Side-chain recognition between a nanobody and a heartworm glutathione S-transferase

The target was the C-terminal domain of glutathione S-transferase from the heartworm Dirofilaria immitis. The site was almost entirely helical, with aromatic and aliphatic side chains lying among acidic and basic ones.

Target sequence: NNAETSYVDMFYEGIRDLHSKYTRMIYEAYETQKDPFIKNILPQELAKLEKLLATRDNGKNFILGDKISFADYVLFEELDVQQILDPHCLEKFPLLKAFHQRLGDKPKIKEYCAKRNASKM

Starting nanobody (VHH) sequence: QVQLVESGGGLVQPGGSLRLSCAASGFPISLEPMTWVRQAPGKGPEWIATILYRGGILYDDSTKGRFTISRDNAKNTLYLQMTSLKPEDTALYYCAKFVYFIPGSTVLSFDYRGPGTQVTVSS

This is the structural model for those sequences.
Amino acid sequence: NNAETSYVDMFYEGIRDLHSKYTRMIYEAYETQKDPFIKNILPQELAKLEKLLATRDNGKNFILGDKISFADYVLFEELDVQQILDPHCLEKFPLLKAFHQRLGDKPKIKEYCAKRNASKM
Amino acid sequence: QVQLVESGGGLVQPGGSLRLSCAASGFPISLEPMTWVRQAPGKGPEWIATILYRGGILYDDSTKGRFTISRDNAKNTLYLQMTSLKPEDTALYYCAKFVYFIPGSTVLSFDYRGPGTQVTVSS
Repeated sequence: NNAETSYVDMFYEGIRDLHSKYTRMIYEAYETQKDPFIKNILPQELAKLEKLLATRDNGKNFILGDKISFADYVLFEELDVQQILDPHCLEKFPLLKAFHQRLGDKPKIKEYCAKRNASKM
Repeated sequence: QVQLVESGGGLVQPGGSLRLSCAASGFPISLEPMTWVRQAPGKGPEWIATILYRGGILYDDSTKGRFTISRDNAKNTLYLQMTSLKPEDTALYYCAKFVYFIPGSTVLSFDYRGPGTQVTVSS
């Protein structure tokens, strides 16, 4: 429906914004921009995603409701990426932290992660 | 300037195989989610498969087991290996950067896509 479409679109736009700033920092200016990104940009972008997650069911469910979907995998992977960069980045964002942990505990996500990790070896 | 160019399509008999390529320029595909999409005449776009940021892969259920997405980061090229092709697989196939969609919806959105390569499965 229109409300779910708008909600998911805002998530995708928020993830895209964060990820593009991250890749620009990595690809173009890592040595000078890593610390400003971690201290300023990353918390600002995560705060937007935290607020958005809070607007539906207090962030306790999958992005589109009671079934896991593509959007959940995209958010999960983005949170993985940022935690590799800064392991403490989710400490001030309890809904995002809980979301990442909750999805990481799902058998489907464990299988996905196992295949992903094996292909890198 | 961002550019995606697909190739490898063509006419193939049912049961056959094809390997599609998507040559990317203007950005490193290793840092972006990369997706294959298809669109048959008179139908909406269908998501096939995505490789996410850390190399994790997601497939649509209808082609899972028959289609394999992969990438070669050194060549900046995305691939779709298709096997056991059926007439229902006839479509324009294109790659896209950062695709998003709602499952079950005919609406797909993306940053950028290529012009596509035609796959026709016919006896």

Residues were numbered sequentially along each chain, not by an antibody scheme. Of the nanobody's three binding loops, CDR1 lay against target His19, Thr23 and Tyr27, CDR2 followed the helix from target Phe70 to Ile84, and CDR3 covered the region around target Tyr12 and Arg16. All structures and binding changes were computed, and none was measured experimentally. Each mutant was built on, and compared with, the best design so far, called the working design.

The first mutant carried p.Tyr53Phe in CDR2. The tyrosine had rested against target His19, Glu77, Glu78 and Val81 and formed a hydrogen bond to Glu78. Predicted binding improved, and this became the working design. Phenylalanine kept all four neighbours without the hydrogen bond, while binder Phe98 gained contact with target His19. The hydroxyl may have cost more to strip of water than its bond repaid.

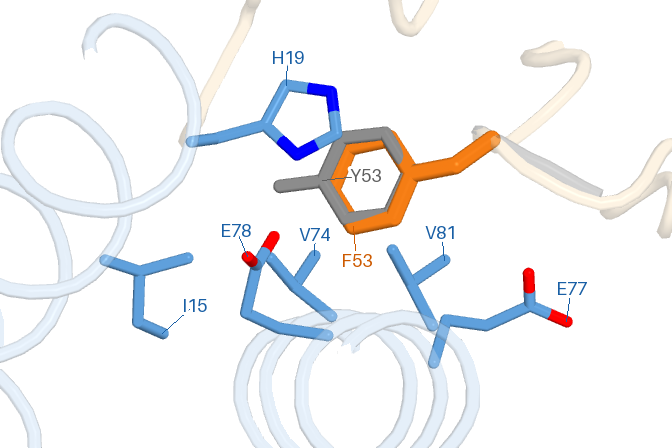
The p.Tyr53Phe swap near target His19, Glu77, Glu78 and Val81, with the old side chain gray, the new one orange and target residues blue. Each close-up shows one of several predicted models, with close polar atoms joined by dashes; the text follows the consensus of the predictions, so the two can differ.

The swap p.Gly56Ala added a methyl group to a CDR2 residue that had only grazed target Glu77, Tyr112 and Arg116. The modelled interaction became much weaker, so glycine stayed. Alanine pressed against target Tyr112 and Arg116, and the binder's framework residue Trp47 lost contact with target Phe70. A shift in how the nanobody sat was possible, but the contacts did not explain so large a loss.

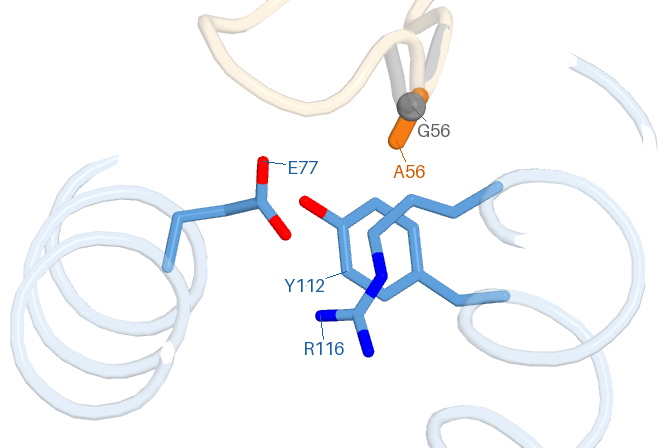
The p.Gly56Ala swap beside target Glu77, Tyr112 and Arg116.

In p.Phe53Leu, a branched aliphatic group replaced the ring lying among target His19, Glu77, Glu78 and Val81. The calculation disfavored this mutant, and it was dropped. Leucine still touched three of those residues but traded its packing against target Glu77 for a backbone hydrogen bond. A broad, flat ring probably filled this space better.

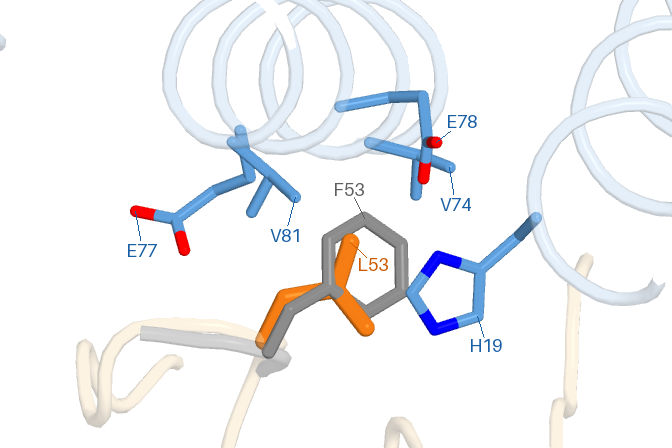
The p.Phe53Leu swap among target His19, Glu77, Glu78 and Val81.

The CDR2 swap p.Leu52Gly removed a side chain that had leaned on target Tyr73, Val74 and Glu77. Predicted binding was greatly reduced, and leucine was retained. Glycine made only marginal contact with target Glu77. The likely cause was the loss of nonpolar surface against the helix, perhaps compounded by a more flexible loop.

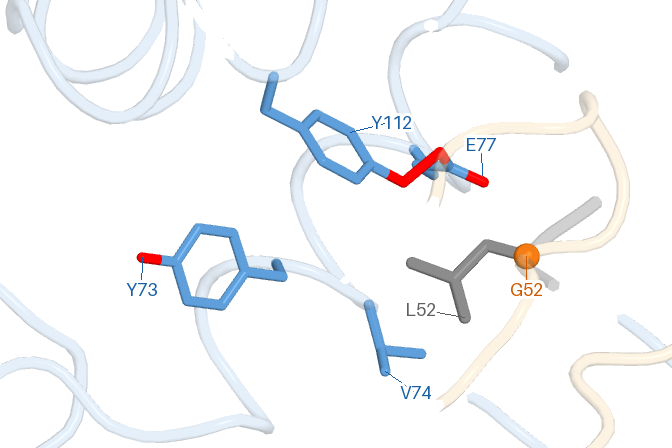
The p.Leu52Gly swap with target Tyr73, Val74, Glu77 and Tyr112.

With p.Phe53Lys, a flexible, positively charged chain took the place of the ring touching target His19, Glu77, Glu78 and Val81. This mutant was expected to be a far weaker binder and was set aside. It could not be placed reliably on the target, so its contacts were unknown. Any attraction to the two glutamates apparently failed to make up for the missing ring.

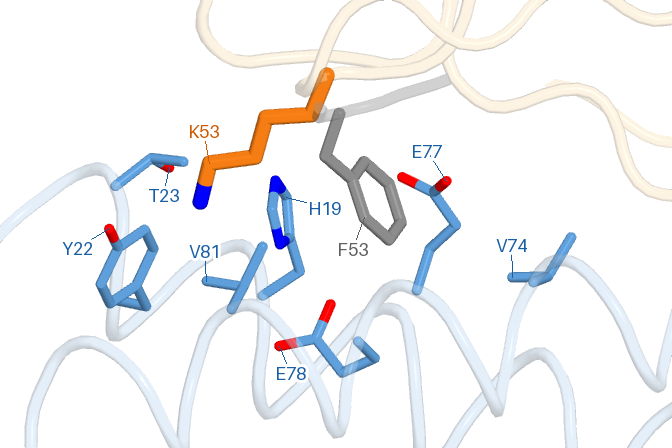
The p.Phe53Lys mutant laid onto the working design's pose, near target His19, Glu77, Glu78 and Val81.

The next swap was p.Arg54Ile in CDR2. Arginine had touched target Glu77, Val81, Ile84 and Arg116, with a backbone hydrogen bond to Glu77 and a salt bridge to Asp80. It also lay near the like charges of target Arg116 and Lys120. The modelled interaction weakened, and arginine stayed. Isoleucine kept the backbone bond and the contacts with target Glu77 and Arg116, but lost Val81, Ile84 and the salt bridge. New backbone bonds from binder Phe53 and Gly56 to target Glu77 did not compensate. The shorter, neutral side chain probably lacked the necessary reach, charge or both.

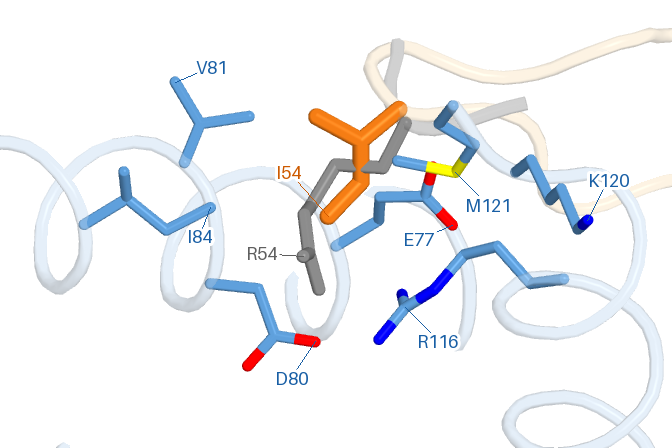
The p.Arg54Ile swap with target Glu77, Asp80, Val81, Ile84 and Arg116.

A double mutant combined p.Pro28Trp in CDR1 with p.Phe101Leu in CDR3. Proline had rested on target Tyr27, while phenylalanine had touched target Phe70 and made a backbone hydrogen bond to target Tyr12. The calculation favored the pair, and both swaps entered the working design. Each new residue kept its predecessor's partners. Elsewhere, binder Phe53 reached target Val74, binder Val99 met target Phe70, and binder Tyr100 regained a hydrogen bond to target Glu13 seen in the starting design. Binder Ile102 left target Thr5 and Val8. The interface seemed to have settled differently, but neither swap could be credited alone.

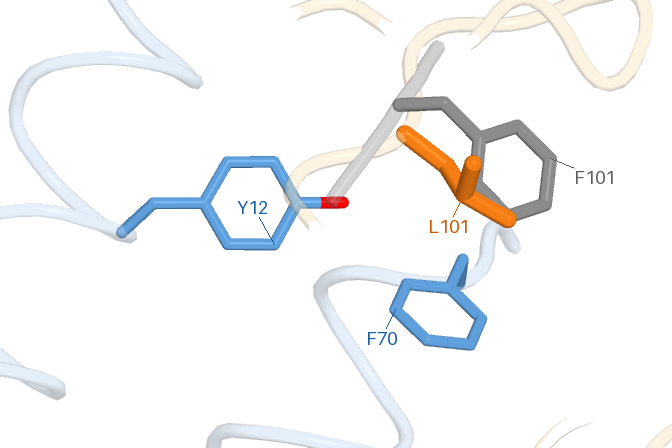
The p.Phe101Leu swap beside target Tyr12 and Phe70.

The swap p.Gly56Met put a long, flexible side chain where glycine had skimmed target Glu77, Tyr112 and Arg116. Predicted binding was essentially unchanged, and the working design kept glycine. Methionine contacted target Tyr73, Phe76, Glu77, Ile109 and Tyr112, and both it and binder Arg54 formed backbone hydrogen bonds to Tyr112. However, binder Arg54 no longer packed against target Asp80, nor binder Leu58 against target Tyr112. The added contacts may have repaid a cost of replacing glycine that alanine was too short to recover.

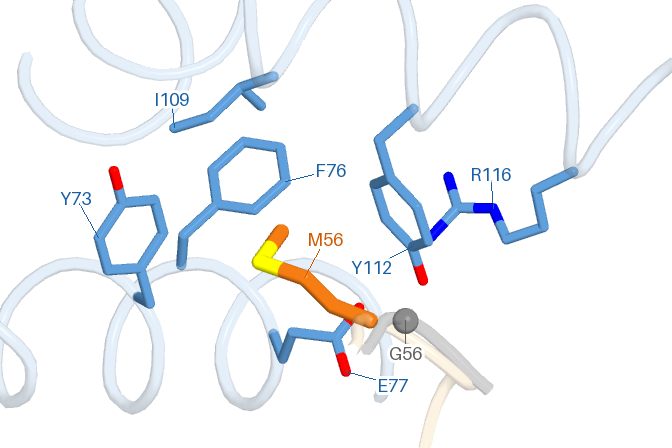
The p.Gly56Met swap among target Tyr73, Phe76, Glu77, Ile109 and Tyr112.

In p.Leu52Thr, a smaller, polar residue replaced the leucine seated on target Tyr73, Val74 and Glu77. The mutant was strongly disfavored by the calculation and was not kept. Threonine touched only target Glu77, to which it formed a hydrogen bond. Binder Phe53 lost target Val74, and binder Arg54 lost target Ile84 and its backbone bond to Glu77. As with glycine at this position, too little nonpolar bulk was the likely problem, and here the disturbance spread along the loop.

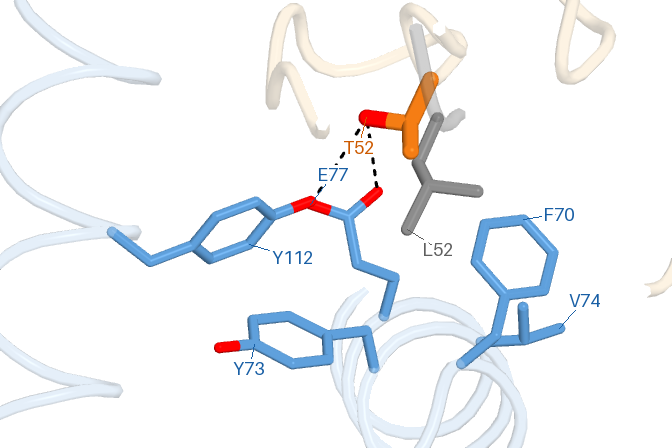
The p.Leu52Thr swap near target Tyr73, Val74 and Glu77.

The CDR1 swap p.Pro33Gln changed a residue that had made no consistent contact with the target. The modelled interaction grew stronger, and glutamine was carried forward. It reached target Phe70, while binder Leu52 exchanged target Val74 for Tyr112 and binder Phe53 exchanged target Val81 for Ile15. The gain could have come from the new contact, from this repacking, or from lifting proline's constraint on the backbone.

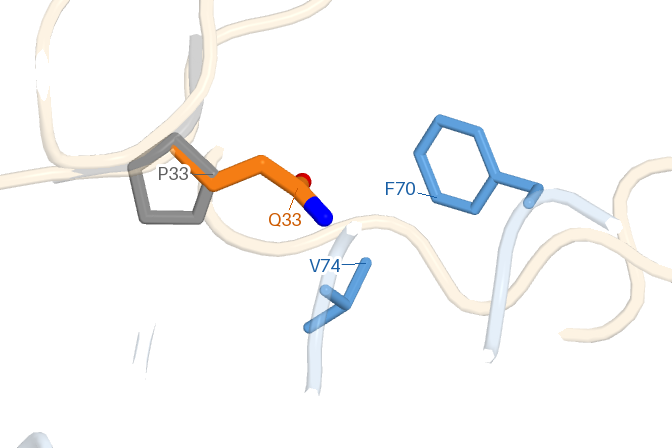
The p.Pro33Gln swap with target Phe70 and Val74.

Another mutant paired p.Leu52Tyr with p.Arg54Trp. Leucine had contacted target Tyr73, Glu77 and Tyr112, and arginine had stretched across target Glu77, Asp80, Val81, Ile84 and Arg116, with its backbone bond and salt bridge intact. Predicted binding fell sharply, and neither swap was adopted. No dependable arrangement of the complex emerged. Two large rings may have crowded CDR2 against the helix, although their effects could not be separated.

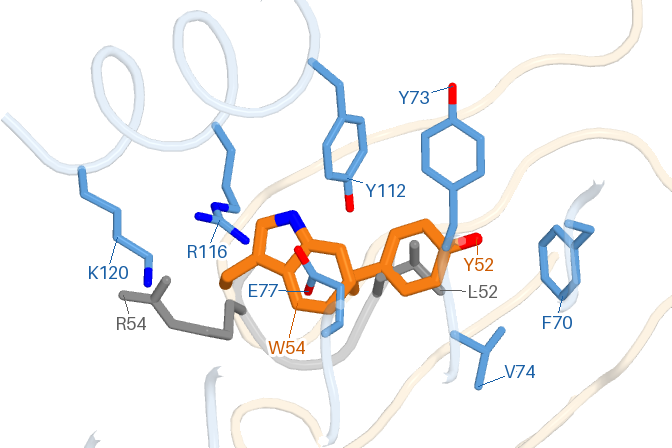
The p.Leu52Tyr and p.Arg54Trp mutant laid onto the working design's pose, near target Tyr73, Glu77, Tyr112 and Arg116.

In CDR3, p.Val99Asn was combined with p.Leu108Tyr. Valine had lain against target Phe70, and leucine against target Thr5 and Asp9. The result was expected to be a much weaker binder, so both aliphatic residues stayed. Asparagine scarcely reached target Phe70, and tyrosine found no stable partner on the target. Binder Phe53 also lost target Val74, and binder Tyr100 lost target Asp9. Poorer packing probably accounted for the decline, but either swap could have been responsible.

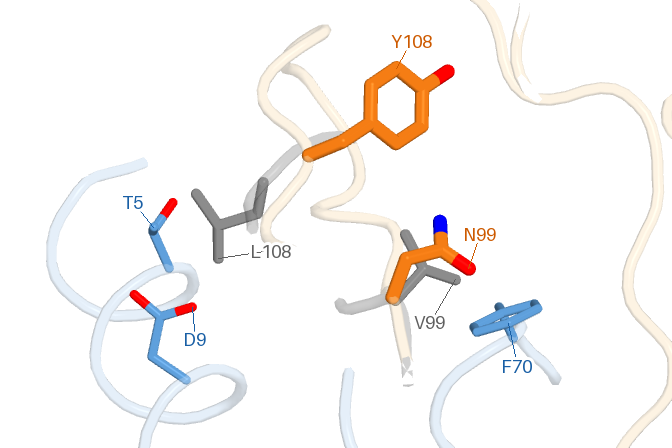
The p.Val99Asn and p.Leu108Tyr swaps with target Thr5, Asp9 and Phe70.

The swap p.Trp28Val shrank the CDR1 side chain resting on target Tyr27. The calculation showed no clear preference, and tryptophan remained. Valine still touched that tyrosine, although binder Leu31 lost target Thr23 and binder Gln33 lost target Phe70. A modest nonpolar group appeared to be enough at this position.

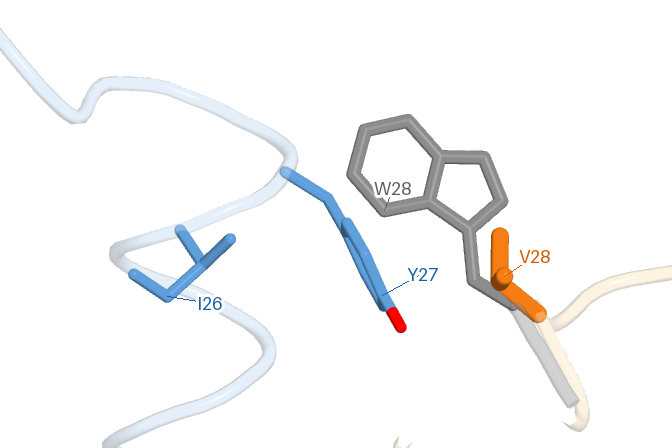
The p.Trp28Val swap beside target Ile26 and Tyr27.

With p.Glu32Asp, a CDR1 side chain that had hydrogen-bonded to target Thr23 was shortened by one carbon. The modelled interaction stayed about as strong, and glutamate was retained. Aspartate merely brushed target His19 and Thr23. The lost bond probably contributed little, as is common where water can satisfy both partners.

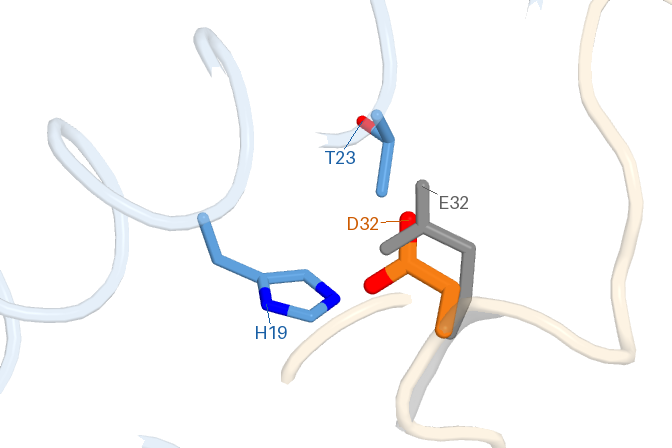
The p.Glu32Asp swap near target His19 and Thr23.

The swap p.Arg54Lys exchanged one basic residue for another where arginine had contacted target Glu77, Val81, Ile84 and Arg116 and formed a salt bridge with Asp80. Predicted binding changed little, and the working design kept arginine. Lysine lost target Asp80 but preserved the other four contacts and the backbone bond to Glu77, while binder Leu52 lost target Tyr112. Set beside the isoleucine result, this suggested that a long basic chain reaching target Val81 and Ile84 mattered more than the salt bridge itself.

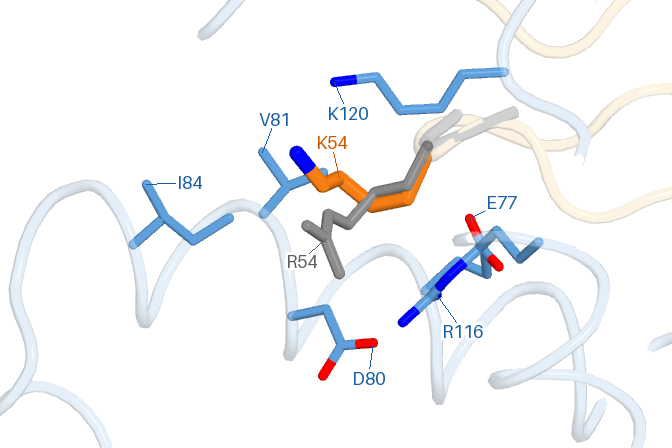
The p.Arg54Lys swap with target Glu77, Asp80, Val81, Ile84 and Arg116.

The best design overall carried p.Pro28Trp, p.Pro33Gln, p.Tyr53Phe and p.Phe101Leu. Its predicted binding was far better than that of the starting nanobody, and its interface was modelled with confidence.

Final nanobody sequence: QVQLVESGGGLVQPGGSLRLSCAASGFWISLEQMTWVRQAPGKGPEWIATILFRGGILYDDSTKGRFTISRDNAKNTLYLQMTSLKPEDTALYYCAKFVYLIPGSTVLSFDYRGPGTQVTVSS

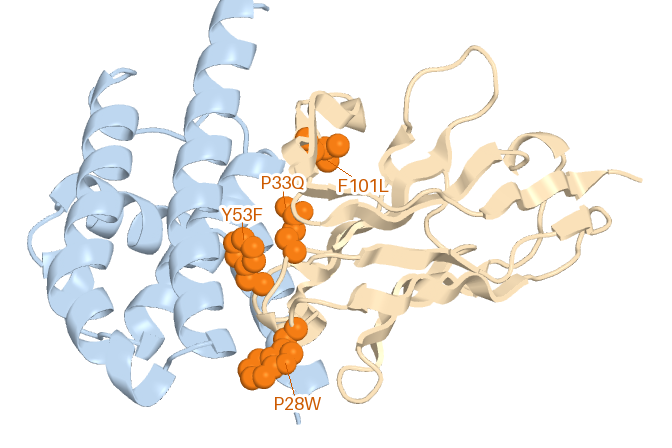
The whole final complex, with the target pale blue, the binder pale orange and the side chains that differ from the start as orange spheres.

The predictions favored a binder whose CDR2 fitted closely against the target helix bearing Tyr73, Glu77 and Val81. That meant a medium-sized nonpolar residue, leucine, at binder position 52, an aromatic ring without a hydroxyl at 53, and a long basic side chain at 54. Glycine suited binder position 56, where methionine was tolerated and alanine was not. The favored design also surrounded target Phe70 with binder Gln33, Trp47, Thr50, Leu58, Val99 and Leu101, and kept binder Leu108 against target Thr5 and Asp9. In CDR1, position 28 accepted a large or small nonpolar group, and position 32 either acid.

The changes to avoid, by the same calculations, were small or polar residues at binder position 52, leucine and especially lysine at 53, and isoleucine at 54. Paired large aromatics at 52 and 54 were strongly disfavored, as was asparagine at 99 together with tyrosine at 108. Across the site, the predictions generally favored well-fitted packing over any single side-chain hydrogen bond or salt bridge.